Predicted effects of edits to an antibody Fv against the cyclin-dependent kinases regulatory subunit

The target is a eukaryotic cyclin-dependent kinases regulatory subunit.

Target sequence: MPADQIQYSEKYFDDKFEYRHVILPADLAKHVPKAHLMTETEWRNLGVQQSPGWVHYMVHAPEPHVILFRRKRVEEENAPQVASAPRSQSTGLAGVRG

Starting Fv, numbered sequentially along each chain: VH: QVQLQESGPGLVKPSQTLSLTCSFSGFSLSTSGMGVGWIRQPSGKGLEWLAHIFSDDRTIYNPSLKSRLTISKDTSKNQVSLKITSVTAADTAVYFCARDTGPPFSFDSWGQGTLVTVSS VL: DIQMTQSTSSLSASVGDRVTITCRASQSISNLVNWYQQKPGKAVKLLIYWKKRLFSGVPSRFSGSGSGTDYTLTISSLQQEDFATYFCQQYGRTTWTFGQGTKLEIK

Computed backbone of the complex, before any changes:
């Protein structure tokens, strides 16, 4: 199955976003749009499986089979909700690959 | 065809501000996710990343230097600028600008570099 | 910050040799490593990203491997044009850091 050949990177980070790139096999890469960024429905239709919230943010023109994803970091959403004091907690999004 | 070209003063006196300009062609900082970074290399030494600016105006600075650095862009002119305040001899280096196309924060096109010497 | 260490500052080799250049991260970087080639007076070139993926136009004699903290760049049959300085770079954390470089010289 071509979707089984999709390679998923580990997550990497800057101060605002977490990132992942995905390398598509040739059979799937030929279906990647050249002129627009894919919606979630579009990249899921290519067989990419990952948690919600990932955004195809940039076309990688040198290597179009490499799909670039980012989403805002969830650490601010992980701030604890307490009656008297905030605490640091992780409640980040969970899914197949992230 | 992607090209980047650095320009700078060549010689700067200690305590002054170093100003550098990267002029580029073959891509635009109006493209979503696109970035340009500055990297420097002292003579005979390794590479040190300095600063980065993205199409959405986000900036990231090397923490060891951030108090002295300012990166900015002029998207209509295809230019990115770097200022380094309060320079010393330790800032003598070849300065490169480079395109970052995202994955995985790789600098896939570099300028040829411009030498800046800090000397009285 | 994650420190990248290239323990060998220079190597001597002959055309046709198999050459391995190593890079160690101060903590695990989960394959988030790039490799670059620099020749004097020339623009730096990206060779490999994501540990083992050859960048477009890079000859297949270059390869990358490793895991965790230990990564390598291998040139399977050294060519005259491969004498240069090679740098690793990590991108797992926002401060992108480079190794000190390994200069590959003619024996």
């Amino acid at each position: 199955m071509p979707a089984d050949q999709i390679q998923y990177s580990e997550k990497y980070f800057d101060d605002k976003f977490e990132y992942r790139h995905v390398i598509l096999p040739a059979d799937l890469a030929k279906h990647v749009p050249k002129a627009h960024l894919m919606t979630e429905t579009e990249w899921r239709n290519l067989g990419v499986q990952q948690s919600p919230g990932w955004v195809h943010y940039m076309v990688h023109a040198p290597e179009p089979h490499v799909i670039l994803f980012r989403r805002k970091r969830v650490e601010e959403e992980n701030a604890p909700q307490v009656a008297s004091a905030p605490r640091s907690q992780s409640t980040g999004l969970a899914g197949v690959r992230g | 065809q992607v090209q980047l070209q650095e320009s700078g003063p060549g010689l700067v006196k200690p305590s002054q501000t170093l100003s550098l300009t990267c002029s580029f062609s073959g891509f635009s900082l109006s493209t979503s996710g696109m970035g340009v970074g500055w990297i420097r290399q002292p003579s005979g030494k390794g590479l040190e990343w300095l600063a980065h600016i993205f199409s959405d105006d986000r900036t990231i600075y090397n923490p060891s230097l951030k108090s002295r650095l300012t990166i900015s862009k002029d998207t209509s002119k295809n230019q990115v600028s770097l200022k380094i305040t309060s320079v010393t001899a330790a800032d003598t280096a070849v300065y490169f600008c480079a395109r970052d196309t995202g994955p995985p924060f790789s600098f896939d096109s570099w300028g040829q570099g411009t030498l800046v010497t800090v000397s009285s | 910050d994650i420190q990248m260490t290239q323990s060998t500052s220079s190597l001597s080799a002959s055309v046709g040799d198999r050459v391995t250049i190593t890079c160690r991260a101060s903590q695990s970087i989960s394959n988030l490593v790039n490799w670059y080639q620099q020749k004097p007076g020339k623009a730096v070139k990206l060779l490999i990203y994501w540990k083992k993926r050859l960048f477009s136009g890079v000859p297949s004699r270059f390869s990358g491997s490793g895991s965790g903290t230990d990564y390598t760049l291998t040139i399977s049959s050294l060519q005259q044009e491969d004498f240069a300085t090679y740098f690793c770079q990590q991108y797992g954390r926002t401060t992108w850091t480079f190794g000190q470089g390994t200069k590959l010289e003619i024996k």

All structures and binding effects described here are computed, and none has been measured.

The first design carries heavy R58->K and is predicted to bind far more weakly than the start. In CDR-H2, heavy R58 forms salt bridges with target D14 and D15, lies against target K16 and F17, and hydrogen bonds to target Y19, despite the nearby positive charge of target R70. With lysine, the complex cannot be modelled reliably. Since the charge is retained, the site probably depends on arginine's reach and its broad, hydrogen-bonding guanidinium group.

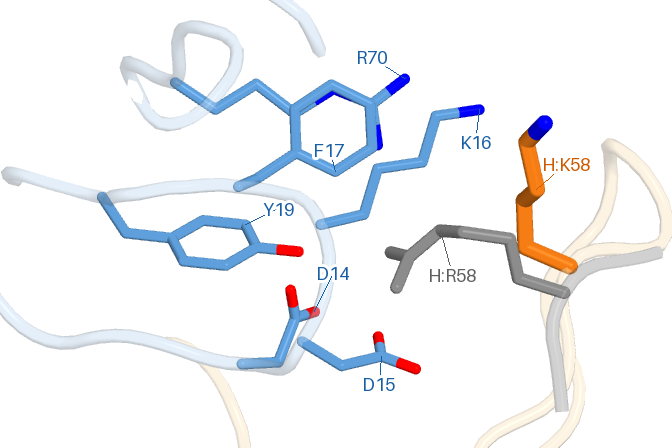
Heavy R58->K is overlaid on the earlier pose, with the old side chain gray, the new one orange, and target D14, D15, K16, F17, Y19 and R70 blue. The close-ups each come from a single predicted structure, whose polar contacts are dashed; a bond that most other predictions lack is treated as absent in the text.

With light S30->K, predicted binding is essentially unchanged. This CDR-L1 position rests against target E10 as either serine or lysine. The added positive charge forms no salt bridge with the glutamate, and the start remains the best design so far.

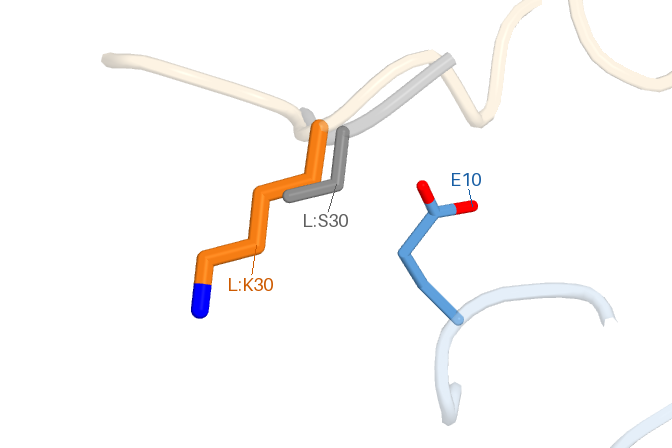
Light S30->K is shown beside target E10.

Heavy F105->Y, in CDR-H3, is computed to be unfavorable. The phenylalanine sits against target Y12 and Y19, whereas the tyrosine design has no dependable placement. The only addition is a hydroxyl, which suggests that this aromatic patch accommodates a polar group poorly.

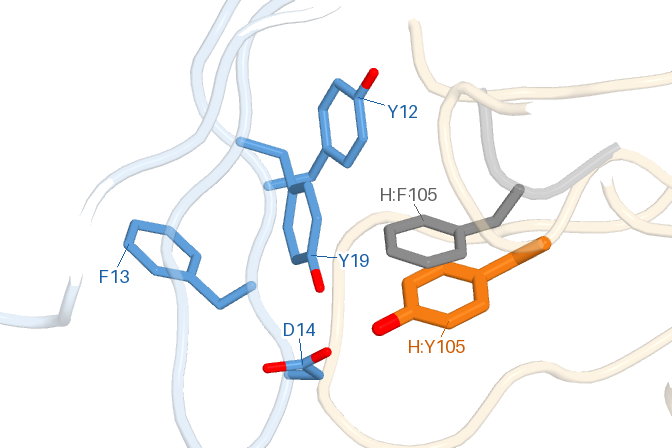
Heavy F105->Y is overlaid on the earlier pose near target Y12, F13, D14 and Y19.

The design with light L32->I is expected to bind about as well as the start. Both CDR-L1 side chains contact target Y12, but the pose shifts. Light R53 gains a salt bridge to target E63, and light Y91 a hydrogen bond to the backbone of target F13. Meanwhile, heavy R58 loses its hydrogen bond to target Y19, and heavy I60 and P103 lose contact with target D14 and H21, respectively. These changes appear to cancel, and the edit is not kept.

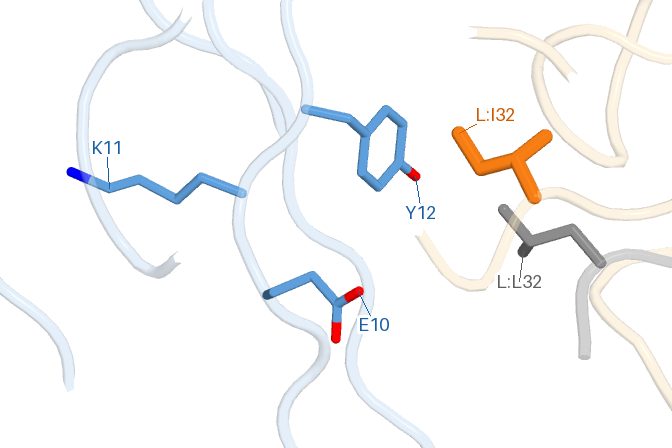
Light L32->I is shown with target E10, K11 and Y12.

Combining heavy S32->I with light W50->Q gives a design expected to be a weaker binder. Heavy S32, in CDR-H1, hydrogen bonds to the backbone of target Y57. Light W50, in CDR-L2, spreads across target Q7, Y8, S9, H21 and I23 and hydrogen bonds to target E10. The new contacts are uncertain, and the loss of the hydroxyl, the broad indole ring or both could be responsible.

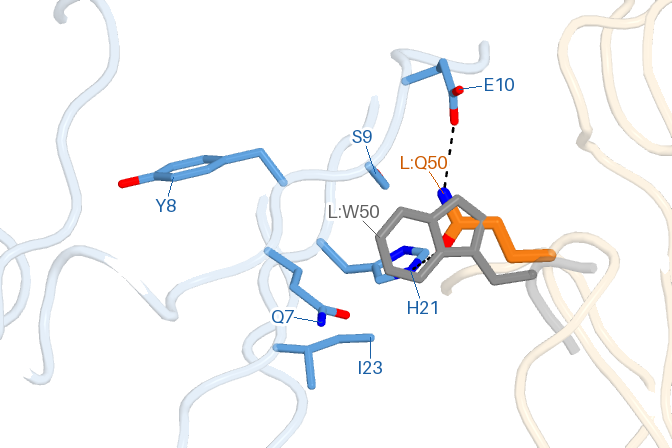
Light W50->Q is shown among target Q7, Y8, S9, E10, H21 and I23.

Heavy R58->W together with light Y91->W is computed to be strongly unfavorable. Tryptophan cannot reproduce the arginine's salt bridges to target D14 and D15, and in CDR-L3 it adds bulk where light Y91 meets target Y12. No trustworthy pose emerges, and the effects of the two edits cannot be separated.

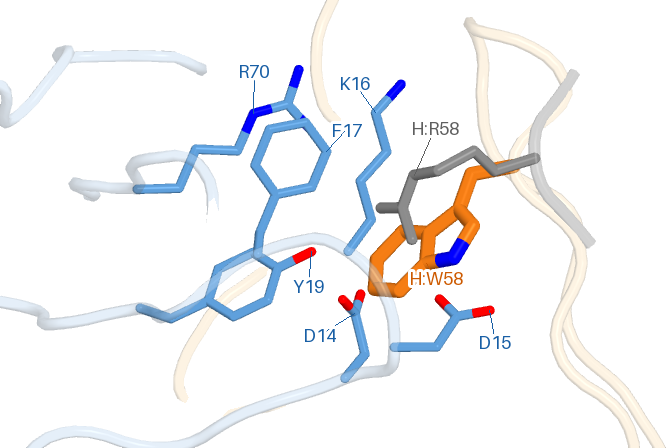
Heavy R58->W is overlaid on the earlier pose near target D14, D15, K16, F17, Y19 and R70.

A design pairing heavy S32->V with heavy G102->M is predicted to bind more weakly. Valine gives up the serine's hydrogen bond and only grazes target Y57, M58 and R70. In CDR-H3, methionine settles against target L68, which the glycine only brushes. Heavy I60 gains contact with target D15, while heavy P103 loses target H60. The missing hydrogen bond or a disturbed loop may outweigh the added packing, but neither edit is tested alone.

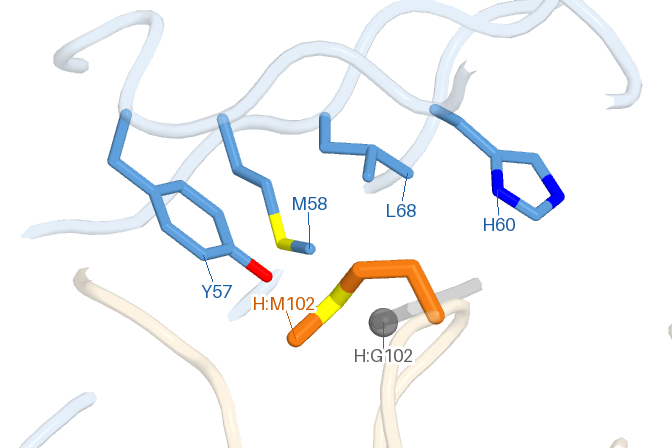
Heavy G102->M is shown with target Y57, M58, H60 and L68.

With heavy F105->H, the Fv is expected to be a much weaker binder. Histidine puts a smaller, more polar ring where phenylalanine meets target Y12 and Y19, and the binding geometry becomes uncertain. As with tyrosine, an aromatic ring alone seems insufficient.

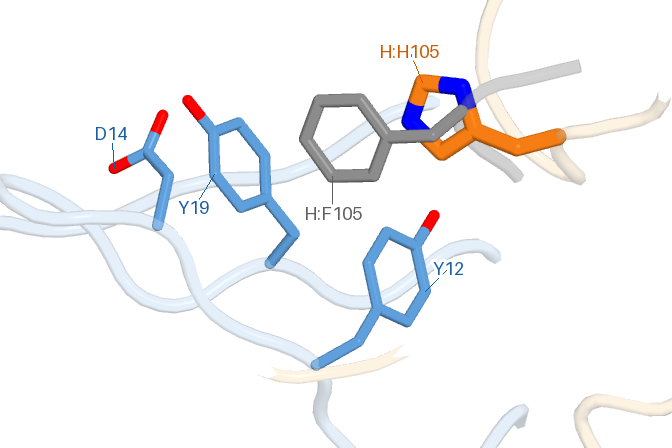
Heavy F105->H is shown beside target Y12, D14 and Y19.

The single edit heavy G102->R is computed to be unfavorable. Glycine makes only glancing contact with target M58 and L68, and the arginine design cannot be placed with confidence. A long, charged side chain may suit these nonpolar neighbors poorly, or the loop may need glycine's small size and flexibility.

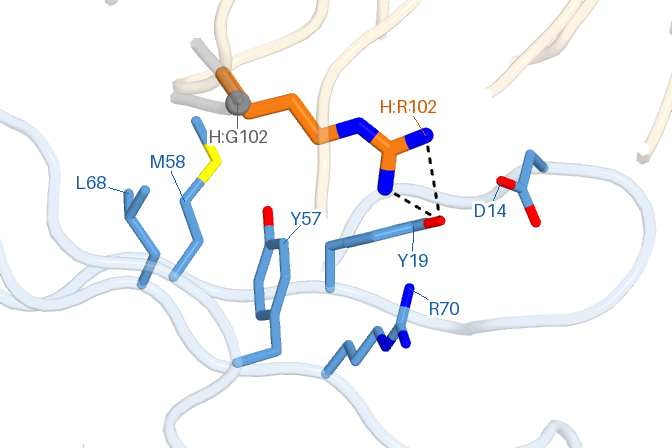
Heavy G102->R is shown with target D14, Y19, Y57, M58, L68 and R70.

The design with heavy F105->D is predicted to bind far more weakly, and its pose is unresolved. Aspartate removes the nonpolar surface facing target Y12 and Y19 and would bring a negative charge near target D14. Both the cost of burying that charge and repulsion plausibly contribute.

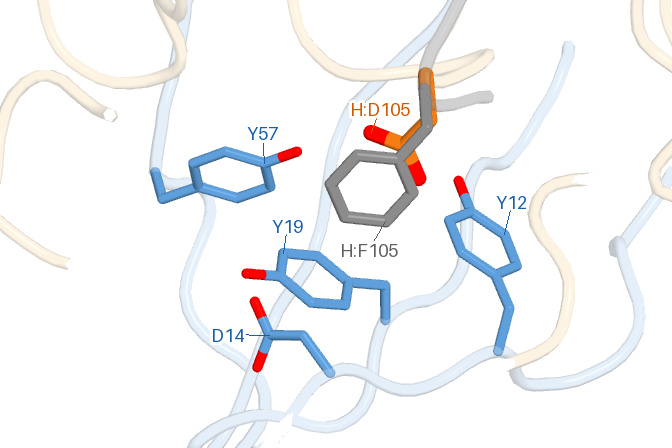
Heavy F105->D is overlaid on the earlier pose near target Y12, D14, Y19 and Y57.

Heavy F54->A, in CDR-H2, is expected to give a weaker binder. The phenylalanine only skims target D14, and alanine makes no lasting contact with the target. Light T94 also loses its contact with target D14, so the ring may help support the surrounding interface.

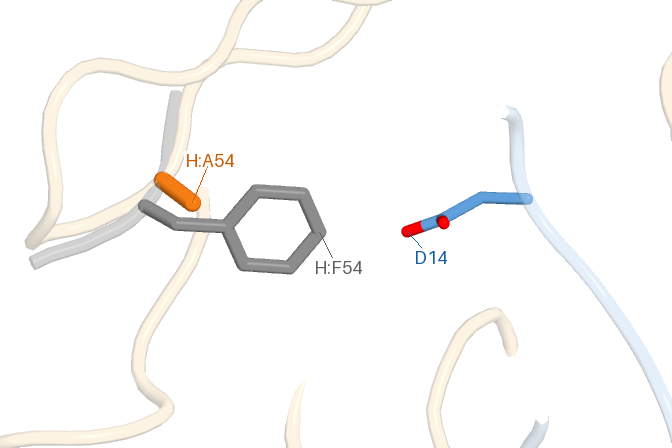
Heavy F54->A is shown beside target D14.

Together, heavy T101->D and light Y91->D are computed to be highly unfavorable. Heavy T101, in CDR-H3, lightly contacts target M58, H60 and L68, while light Y91 leans on target Y12. Both edits introduce charge beside largely uncharged surfaces, and the second also removes a ring. The new complex is not reliably predicted, and either edit could account for the loss.

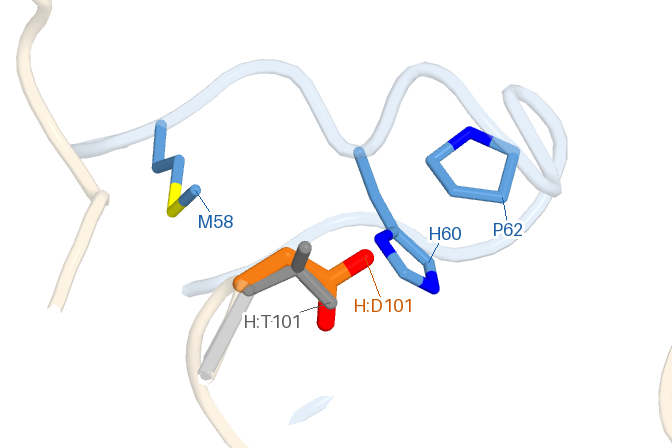
Heavy T101->D is overlaid on the earlier pose near target M58, H60 and P62.

Heavy F105->M leaves predicted binding about the same. Methionine does not hold the ring's contacts with target Y12 and Y19, but other residues adjust. Heavy P103 trades target H60 for target Y12, light G92 forms a backbone hydrogen bond with target F13, and light W96 replaces light T94 against target D14. Set beside the polar replacements, this suggests that nonpolar character matters more here than aromaticity. The start is still the best design so far.

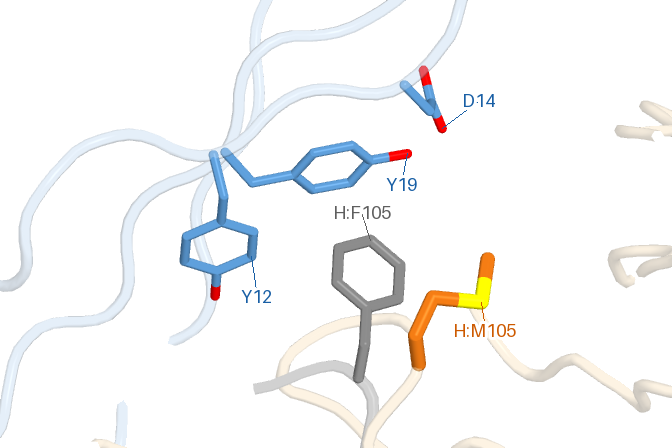
Heavy F105->M is shown with target Y12, D14 and Y19.

The design combining heavy T101->I and heavy P104->S is predicted to bind more tightly. Isoleucine presses against target H60 and P62, where threonine offers only marginal contact. At heavy position 104, proline's packing against target Y12 gives way to a hydrogen bond from the serine's backbone to the same residue. Heavy S32 gains a hydrogen bond to target R70 and light Y49 reaches target H21, while heavy I60 and light S30 lose target D14 and E10, respectively. Fuller packing and the new hydrogen bonds may both help, although neither edit is isolated. Both are carried forward in the best design so far.

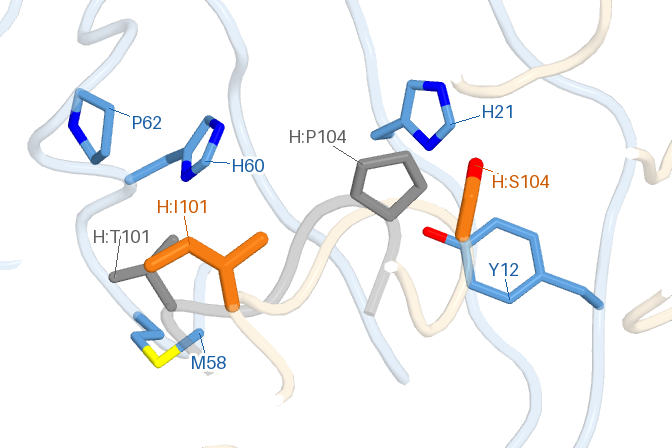
Heavy T101->I and heavy P104->S are shown with target Y12, H21, M58, H60 and P62.

On this background, heavy M34->I is computed to be roughly neutral. Either side chain at this CDR-H1 position lies against target M58, consistent with a nonpolar contact that tolerates a change of shape. The methionine is retained.

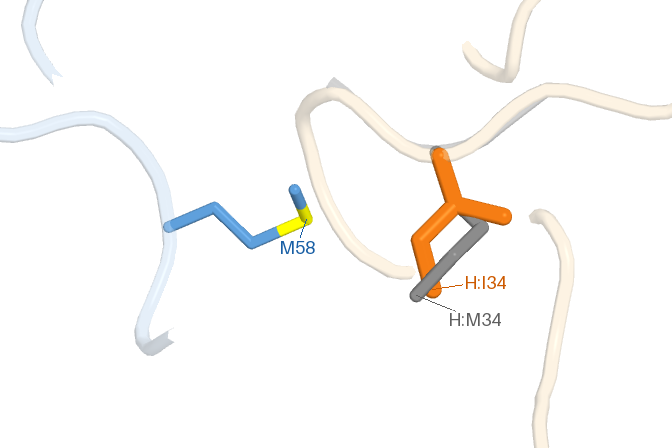
Heavy M34->I is shown beside target M58.

With heavy R58->M and light R93->Y, the design is expected to be a far weaker binder than the best design so far. Methionine cannot form salt bridges with target D14 and D15, and no reliable pose is found. Light R93, in CDR-L3, has only faint contact with target F13. The earlier lysine result makes the loss of heavy R58 the likelier cause, though this pair does not establish it.

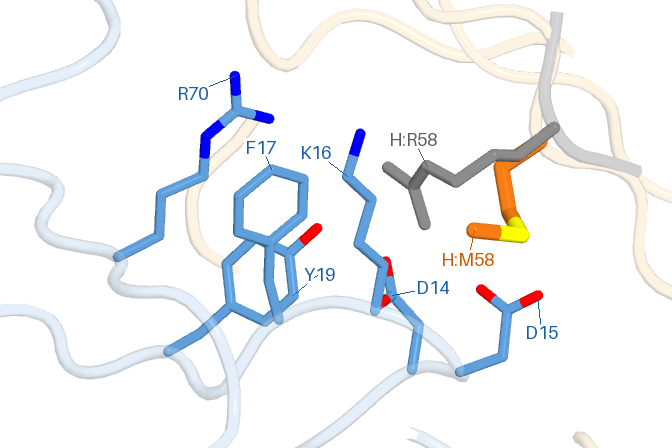
Heavy R58->M is overlaid on the earlier pose near target D14, D15, K16, F17, Y19 and R70.

Heavy I101->Y yields a design predicted to bind far more tightly than the best design so far. Tyrosine keeps the contacts with target H60 and P62, extends to target M58, and hydrogen bonds to the backbone of target V59 and A61. Its combination of a broad ring and hydrogen bonding appears well matched to this target loop. That seems to outweigh losses in CDR-L2, where light F55 parts from target P62 and E63 and light S56 loses its backbone hydrogen bond to target E63. The edit is carried forward.

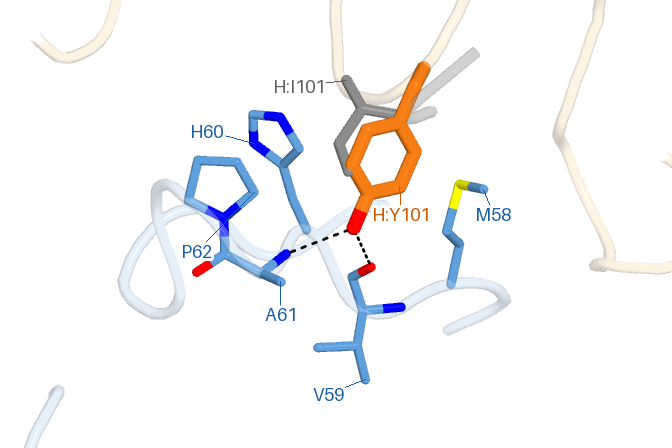
Heavy I101->Y is shown with target M58, V59, H60, A61 and P62.

Applied to that design, light R53->K is computed to be strongly unfavorable. The CDR-L2 arginine lies along target I23 and hydrogen bonds to target H65, whereas the lysine design has no well-defined pose. Charge is again preserved, so arginine's length and hydrogen-bonding geometry are probably what matter. The edit is not kept.

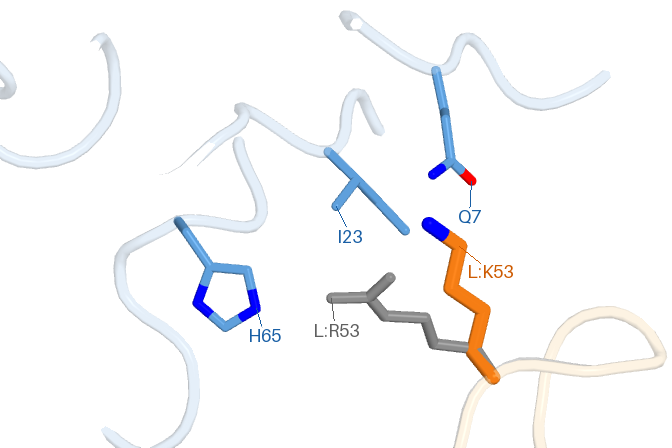
Light R53->K is overlaid on the earlier pose near target Q7, I23 and H65.

The best design overall differs from the start by heavy T101->Y and heavy P104->S. It is predicted to bind far more tightly than the start, and its interface is modelled with confidence.

Final Fv: VH: QVQLQESGPGLVKPSQTLSLTCSFSGFSLSTSGMGVGWIRQPSGKGLEWLAHIFSDDRTIYNPSLKSRLTISKDTSKNQVSLKITSVTAADTAVYFCARDYGPSFSFDSWGQGTLVTVSS VL: DIQMTQSTSSLSASVGDRVTITCRASQSISNLVNWYQQKPGKAVKLLIYWKKRLFSGVPSRFSGSGSGTDYTLTISSLQQEDFATYFCQQYGRTTWTFGQGTKLEIK

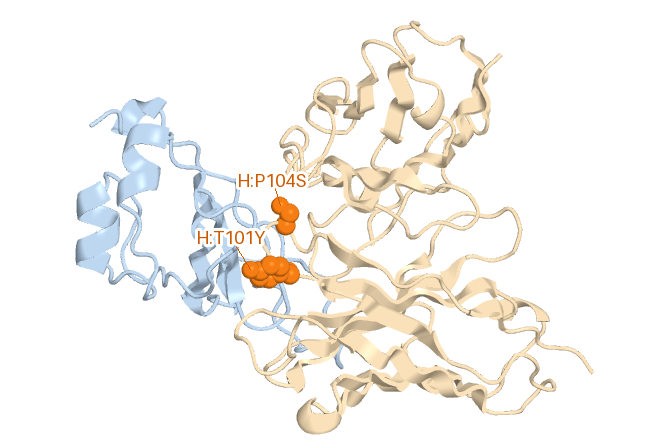
The whole final complex is shown with the target pale blue, the binder pale orange, and the side chains of heavy Y101 and S104 as orange spheres.

Against this target, the predictions favor a tyrosine at heavy 101, covering the target loop from M58 to P62 and hydrogen bonding to its backbone. Nearby, heavy P103 meets target H21, H60, V66 and L68, and the backbone of heavy S104 bonds to target Y12, although the serine's separate contribution is unknown. They favor arginine at heavy 58, facing target D14 and D15, and at light 53, facing target I23 and H65. Heavy 105, near target Y12 and Y19, is best kept nonpolar, as phenylalanine or methionine, and phenylalanine is preferred to alanine at heavy 54. The aromatic contacts of light W50 and Y91 also seem worth keeping, though the evidence comes only from paired edits.

The edits tried at light 30, light 32 and heavy 34 make little computed difference. The predictions argue against replacing heavy R58 or light R53, even with lysine, against polar or charged side chains at heavy 105, and against arginine at heavy 102. Less certainly, they disfavor other bulky residues at heavy 102, branched nonpolar residues at heavy 32, and aspartate at heavy 101 or light 91.